# Side-chain edits at a nanobody interface with an S24/S26 peptidase domain

An exposed patch of β-strands poses a chemical problem for a binder: its aromatic and aliphatic side chains must be covered without leaving nearby backbone groups and lysines cut off from water or a polar partner. The site studied here was such a patch, on a Peptidase S24/S26A/S26B/S26C domain-containing protein from Alphaproteobacteria, and the binder was a 123-residue nanobody.

Target sequence: MFKIFRVSGTSMQPTLVSGDYVLATSIVNNFLKKNSLVVFFDNTHSYIIKRIKEINKENLFLKSDNLATDSAFCQVPITRNKPIFLVLFIFKKK

Starting nanobody: QVQLVESGGGLAKPGGSLRLSCVATGTIPRMIIMGWYRQAPGKDRELVAEIAIGGITDYADSVKGRFTISRDDAKNAVYLQMSDLKSEDTAVYYCNIRTLKWRGGVLAEDSYWGQGTRVTVSS

The target's strands presented Phe2, Ile4, Tyr21, Leu23, Leu88, Phe89 and Phe91, while its loops supplied Met1, Ile27 and Lys92 to Lys94. Numbering is sequential along each chain and follows no antibody scheme. Each trial edited the best design so far, called the parent. All complexes were modeled, and the binding outcomes drawn from them are predictions, not measurements.

## Trial 1: I56L + L100K

I56L + L100K was computed to be unfavorable. In CDR2, Leu56 kept the isoleucine's contacts with target Phe2 and Leu88. In CDR3, Lys100 still met target Tyr21 but gave up Phe91, whose ring probably suited a nonpolar neighbor better. Binder Trp102 also lost target Lys94, and the backbone of binder Leu107 lost its hydrogen bond to Tyr21.

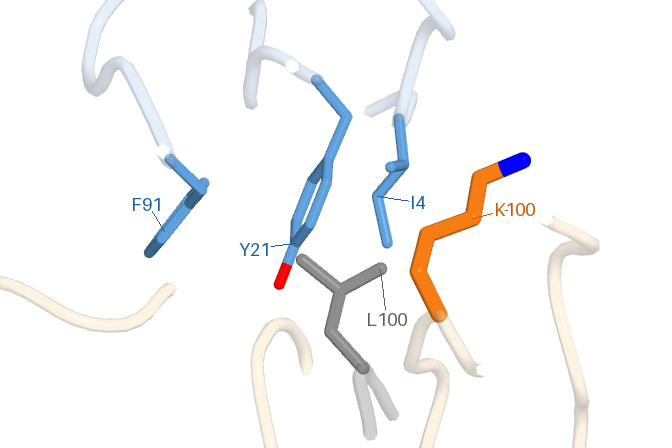
L100K, with the old side chain in gray, the new one in orange, and target Ile4, Tyr21 and Phe91 in blue. In every panel, a dashed line is a polar contact in that particular model; the text counts only contacts that most of the models share.

## Trial 2: E50Y + D58I

The CDR2 pair E50Y + D58I was computed to be strongly unfavorable. In the parent, Glu50 and Asp58 hydrogen-bonded to the target backbone at Phe2 and Met1, respectively. The variant could not be placed reliably, so disruption of this polar attachment was only a possible explanation.

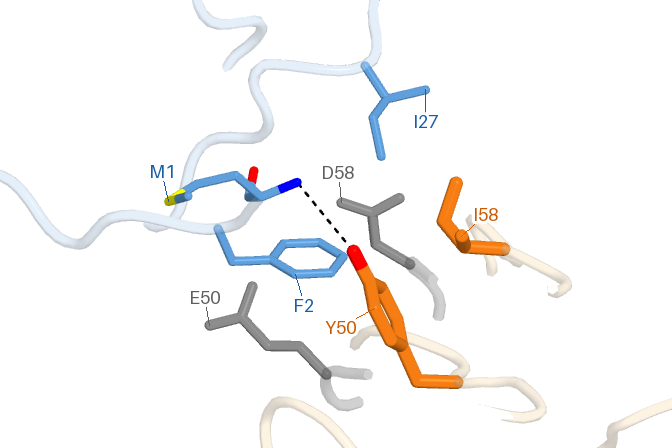
D58I and E50Y beside target Met1, Phe2 and Ile27.

## Trial 3: D58Q + L100I

D58Q + L100I was computed to be neutral, and the parent was retained. Gln58 preserved the hydrogen bond to target Met1 and the contact with Ile27. Ile100 kept target Phe91 but not Tyr21, while binder Trp102 gained both, along with Lys92. Those gains may have offset reduced CDR1 packing and the loss of binder Glu50's hydrogen bond.

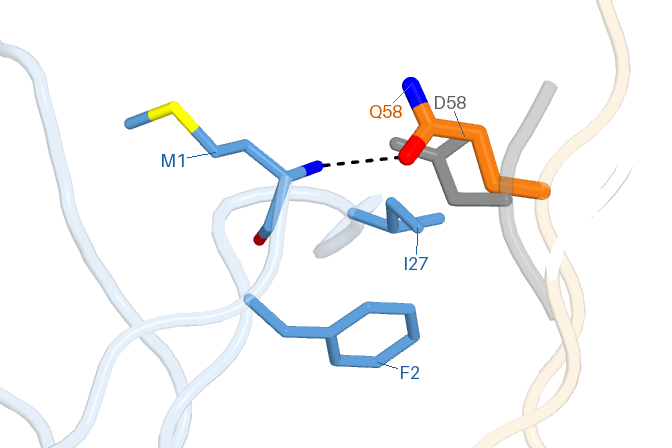
D58Q with target Met1, Phe2 and Ile27.

## Trial 4: I32L + I56L + T57S + D58P

Together, I32L + I56L + T57S + D58P were computed to be highly unfavorable, and gave no dependable complex. Binder Ile32, in CDR1, had rested against target Ile4, Leu23 and Phe91, and the edited CDR2 stretch had lain by Met1, Phe2, Ile27 and Leu88. Proline lacks aspartate's polar side chain and restricts the backbone, but its effect was not isolated.

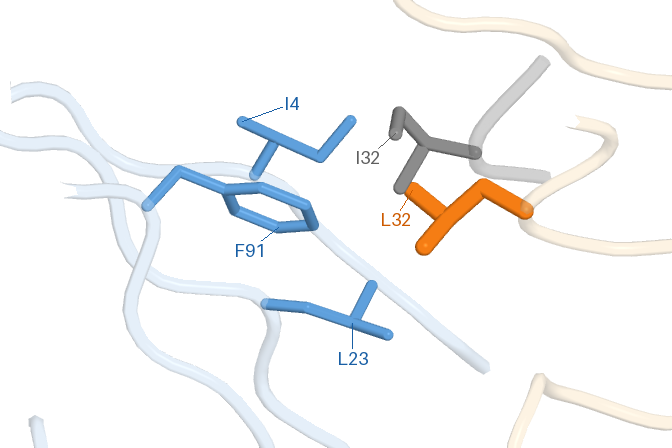
I32L near target Ile4, Leu23 and Phe91.

## Trial 5: I53L + I56L

I53L + I56L was computed to be favorable and became the parent. In CDR2, Ile53 had only grazed target Leu23 and Phe91, whereas Leu53 settled against Phe91. Leu56 stayed on target Phe2 and exchanged Leu88 for Thr25. Moving the branch point outward may have improved the fit at similar hydrophobicity, although neither edit was tested alone.

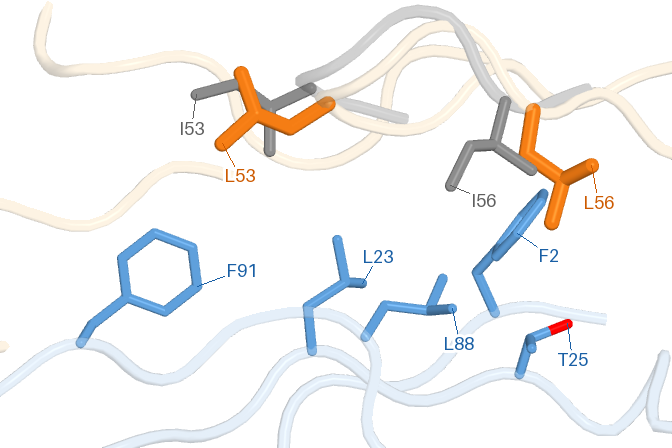
I56L and I53L among target Phe2, Leu23, Thr25, Leu88 and Phe91.

## Trial 6: I32V + E109P

The combination I32V + E109P was computed to be favorable, and both edits were carried forward. The smaller Val32 still reached target Ile4, Leu23 and Phe91. In CDR3, Glu109 had lain against target Ile4, while Pro109 met Tyr21. Removing a charge from nonpolar surroundings, or stiffening the loop, could have contributed.

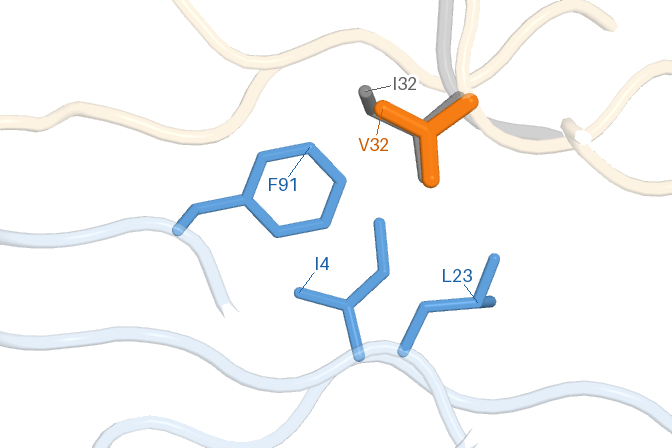
I32V with target Ile4, Leu23 and Phe91.

## Trial 7: I33T + P109S

I33T + P109S was computed to be markedly unfavorable. Ile33, in CDR1, had spanned target Phe2, Lys3, Ile4 and Leu23, but Thr33 retained only Phe2. Ser109 made little of proline's contact with target Tyr21, and binder Glu50 lost its hydrogen bond. The small hydroxyl-bearing replacements apparently left the hydrophobic strands poorly covered.

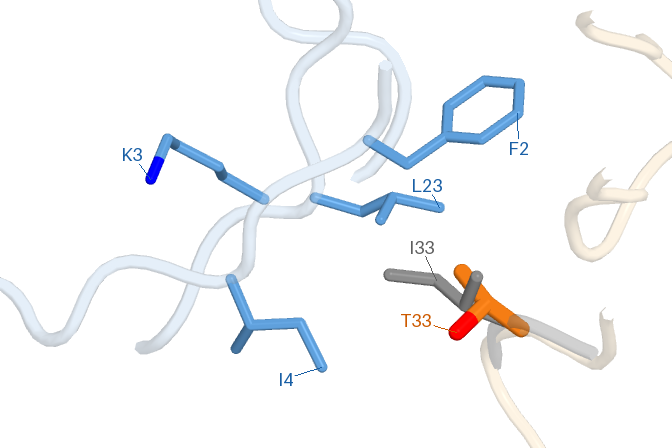
I33T beside target Phe2, Lys3, Ile4 and Leu23.

## Trial 8: G54Y + D58E

For G54Y + D58E, the computed effect was unfavorable. Tyr54 lay against target Phe89, which glycine had scarcely reached. Glu58 kept aspartate's interactions, adding packing with target Met1 and Phe2 and a hydrogen bond to Thr25. However, binder Leu53 lost Phe89 and Leu56 lost Thr25, suggesting that the larger side chains gained contacts at their neighbors' expense.

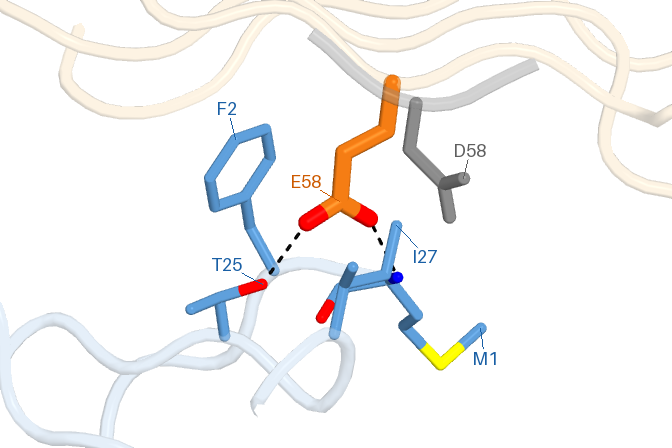
D58E with target Met1, Phe2, Thr25 and Ile27.

## Trial 9: I33L + L100R

I33L + L100R was computed to be strongly unfavorable, with the binder's position left uncertain. The parent's Leu100 had covered target Ile4, Tyr21 and Phe91, a largely nonpolar surface that may have accommodated arginine poorly, as suspected for lysine. Altered branching at binder position 33 could also have disturbed its broad contact around target Phe2 and Leu23.

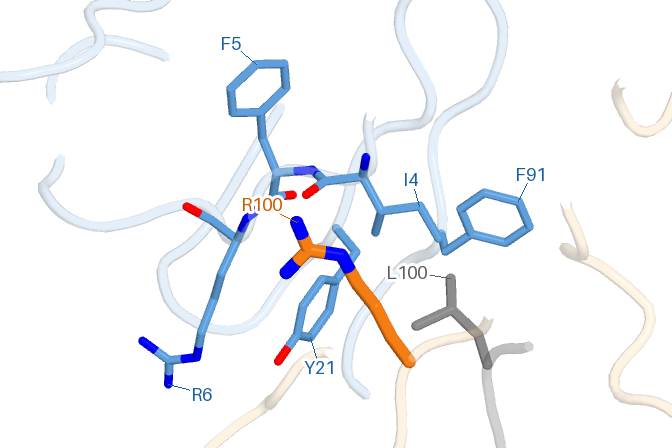
L100R laid onto the parent's pose, with target Ile4, Phe5, Arg6, Tyr21 and Phe91.

## Trial 10: I51W + A52I + W102Y + P109I

The set I51W + A52I + W102Y + P109I was computed to be very unfavorable. In the parent, Ala52 sat against target Phe2 with Ile51 at its fringe, Trp102 lay along Lys92 to Lys94, and Pro109 met Tyr21. Added bulk may have crowded Phe2, but no trustworthy arrangement emerged to test that inference.

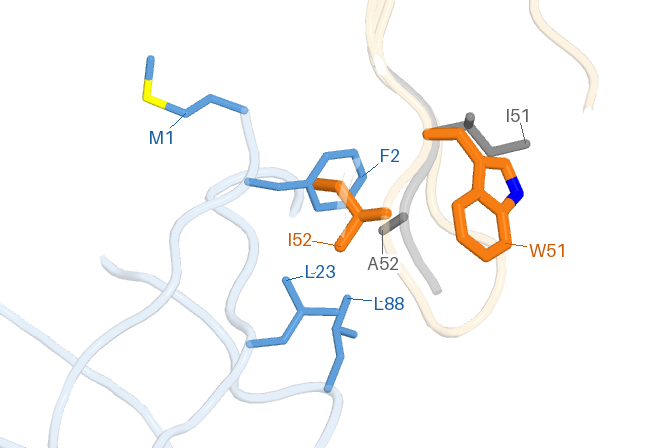
A52I and I51W on the parent's pose, with target Met1, Phe2, Leu23 and Leu88.

## Trial 11: L100W + L107I

L100W + L107I, both in CDR3, was computed to be unfavorable by a wide margin. Trp100 kept target Ile4 and Phe91 but traded Tyr21 for Leu23, while Ile107 retained Tyr21 and Phe91. Binder Val32 lost Phe91, and Trp102 lost target Lys94. The bulky indole may have displaced its neighbors, though these modest shifts did not fully explain so large a penalty.

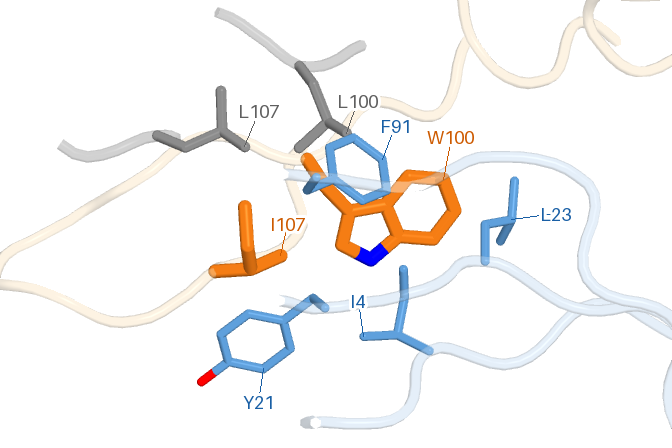
L107I and L100W with target Ile4, Tyr21, Leu23 and Phe91, the parent overlaid on the variant's pose.

## Trial 12: I51V + D58Y

The computed effect of I51V + D58Y was neutral, so the parent stayed. Binder position 51 went from marginal contact to no persistent contact. Tyr58 lost the hydrogen bond to target Met1 but lay against Met1, Phe2 and Ile27, and binder Leu56 also gained Ile27. That bond therefore seemed replaceable by additional packing.

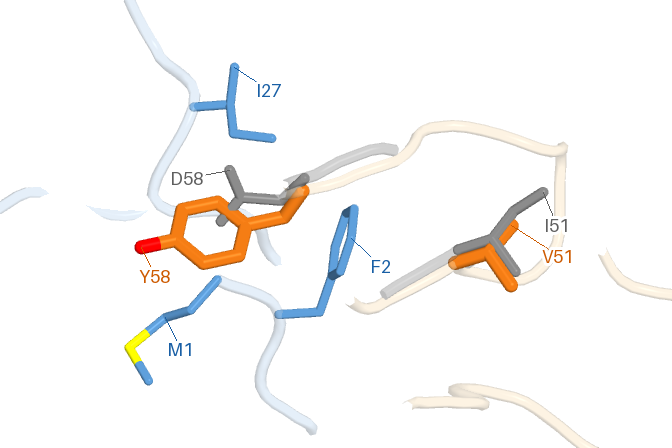
D58Y and I51V near target Met1, Phe2 and Ile27.

## Trial 13: A52Y + R98H

A52Y + R98H was computed to be highly unfavorable, and the model did not settle on a binding geometry. Binder Ala52 had touched target Phe2, and Arg98, in CDR3, had hydrogen-bonded to that residue's backbone. As in trial 10, limited room at position 52 was a plausible cause, though the histidine could have contributed.

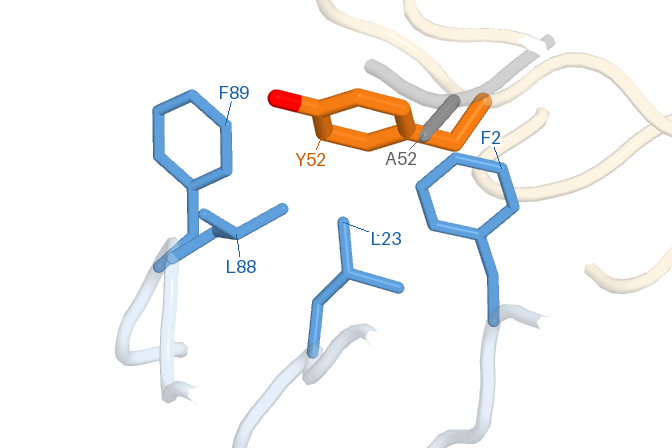
A52Y among target Phe2, Leu23, Leu88 and Phe89.

## Trial 14: V32I + T99S

V32I + T99S was computed to make essentially no difference and was not adopted. Restoring binder Ile32 preserved the contacts with target Ile4, Leu23 and Phe91, and neither residue at CDR3 position 99 engaged the target steadily. Binder Trp102 lost target Lys94. The apparent equivalence of valine and isoleucine pointed to E109P as the likelier source of the gain in trial 6.

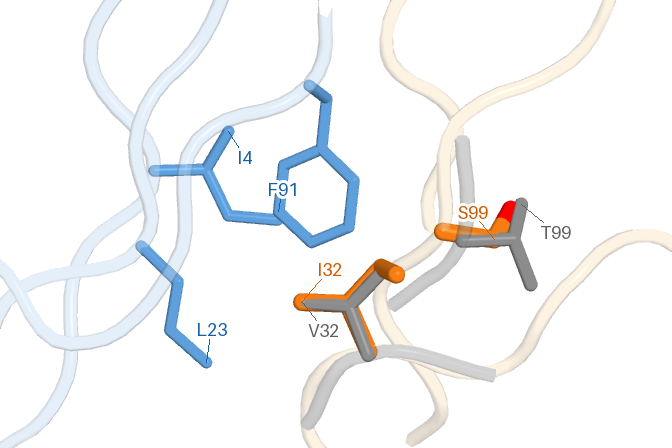
V32I and T99S with target Ile4, Leu23 and Phe91.

## Trial 15: R98Q + T99S + K101A + W102Y

R98Q + T99S + K101A + W102Y was computed to be favorable, and this CDR3 variant became the parent. Where tryptophan had simply rested along the target's lysines, Tyr102 hydrogen-bonded to the Lys92 backbone and kept contact with Lys93 and Lys94. Binder Leu107 gained Lys93, while Leu56 lost target Thr25. Gln98 gave up arginine's bond to target Phe2 and only brushed Ile4, and positions 99 and 101 still made no lasting contact.

The new hydrogen bond may have helped, as may the removal of positive charge from a loop facing a lysine-rich segment. The trial did not separate these effects.

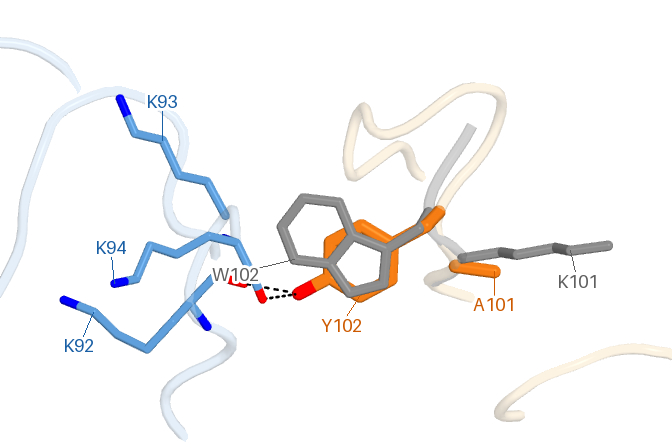
W102Y and K101A with target Lys92, Lys93 and Lys94.

## Trial 16: E50R + A52I + L53G + L100M

E50R + A52I + L53G + L100M was computed to be strongly unfavorable. Arg50 kept glutamate's interactions with target Phe2, Ile52 added Leu23, and Met100 added Ile4. Binder Arg30 and Asp58 gained contacts too. Against this, Gly53 gave up target Phe91 and binder Ile33 lost Lys3. The missing leucine, charge reversal or crowding may have outweighed the gains, but the contacts did not identify a cause.

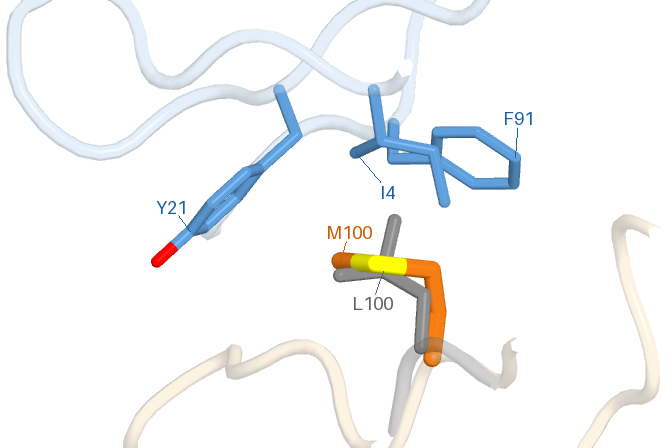
L100M beside target Ile4, Tyr21 and Phe91.

## Trial 17: V32K + L53Y + L100V + L107V

With V32K + L53Y + L100V + L107V, the computed outcome was very unfavorable and the complex was poorly defined. Every replaced residue had touched target Phe91. Lysine at position 32 would bring a charge toward that ring and target Ile4 and Leu23, while the shorter valines might fall short of Tyr21. Either could have undermined the hydrophobic cluster.

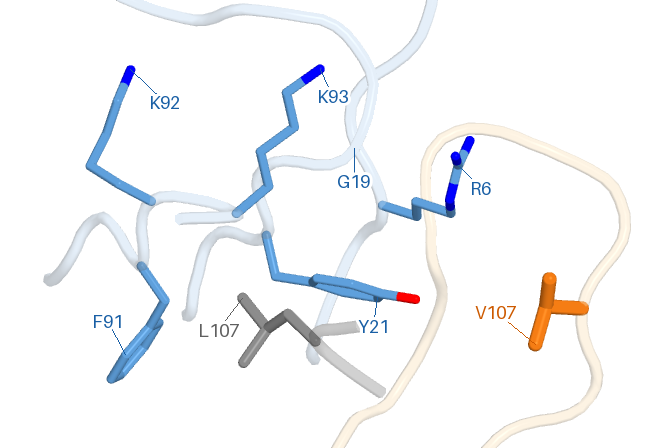
L107V on the parent's pose, with target Arg6, Gly19, Tyr21, Phe91, Lys92 and Lys93.

## Trial 18: E50Y + D58F + Y102D + A108T

E50Y + D58F + Y102D + A108T was computed to be markedly unfavorable, and no reliable placement was found. Binder Glu50, Asp58 and Tyr102 had hydrogen-bonded to the target backbone at Phe2, Met1 and Lys92, while Ala108 had only skimmed Tyr21. Since an aromatic residue was tolerated at position 58 in trial 12, suspicion fell more on the other edits, including the recurring E50Y.

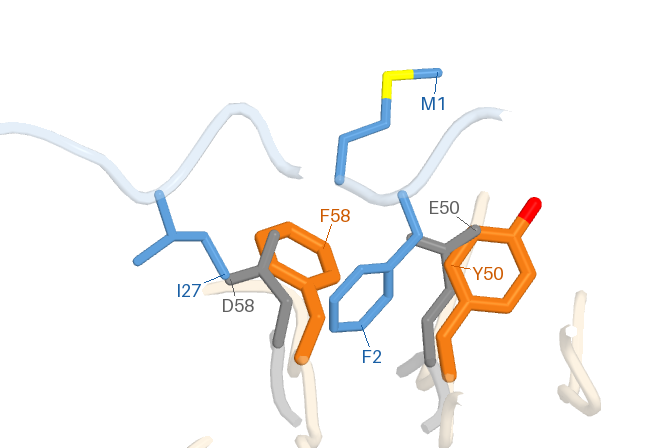
D58F and E50Y near target Met1, Phe2 and Ile27.

## Trial 19: E50R + L53F + L56I + A108S

The set E50R + L53F + L56I + A108S was computed to be highly unfavorable. Binder Leu53 and Leu56 had covered target Phe91 and Phe2, and reshaping them may have spoiled that fit. Charge reversal at position 50, beside Phe2, was another candidate. The variant's geometry was too uncertain to distinguish them.

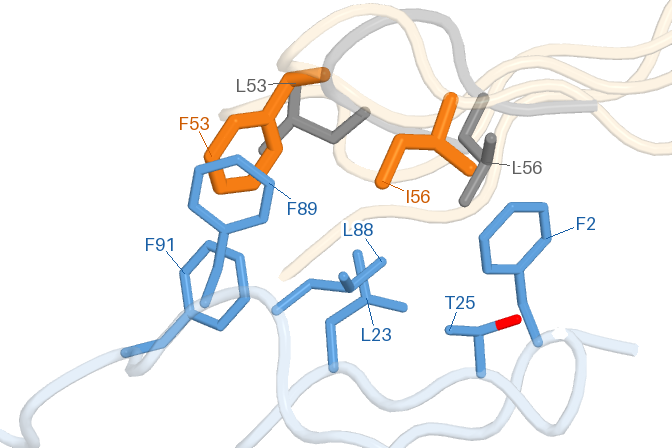
L53F and L56I among target Phe2, Leu23, Thr25, Leu88, Phe89 and Phe91.

## The resulting design and what the predictions favor

The best design came from trial 15 and carried I32V + I53L + I56L + R98Q + T99S + K101A + W102Y + E109P. Its binding was computed to be far more favorable than that of the starting nanobody, with moderate confidence in the modeled interface.

Final nanobody: QVQLVESGGGLAKPGGSLRLSCVATGTIPRMVIMGWYRQAPGKDRELVAEIALGGLTDYADSVKGRFTISRDDAKNAVYLQMSDLKSEDTAVYYCNIQSLAYRGGVLAPDSYWGQGTRVTVSS

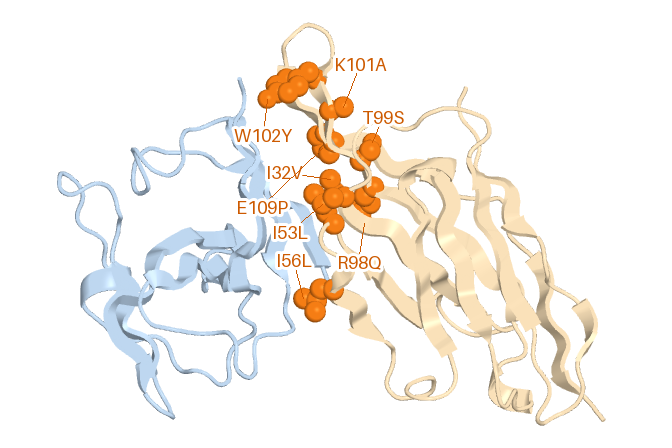
The whole final complex, with the target in pale blue, the binder in pale orange and side chains that differ from the start as orange spheres.

The predictions favored moderately sized aliphatic side chains over the target's strands. Valine or isoleucine at binder position 32 and isoleucine at 33 covered target Ile4 and Leu23. Leucines at 53, 100 and 107 joined Arg30 around target Phe91, Pro109 met Tyr21, and Leu56 and the small Ala52 faced Phe2.

At the margins, the predictions favored polar side chains reaching the target backbone: binder Glu50 to Phe2, Asp58 to Met1, and Tyr102 to Lys92 from a less positively charged CDR3. Position 58 also tolerated glutamine or tyrosine, whereas every variant that replaced Glu50 was computed to be strongly unfavorable.

The predictions also argued against positive charge at binder positions 32 and 100, added bulk at 52, tryptophan at 100, and small polar residues at 33 and 109. Because edits always came in combination, these preferences remain inferences. Overall, the models favored close-fitting hydrophobic coverage, and extra contacts alone did not ensure a gain.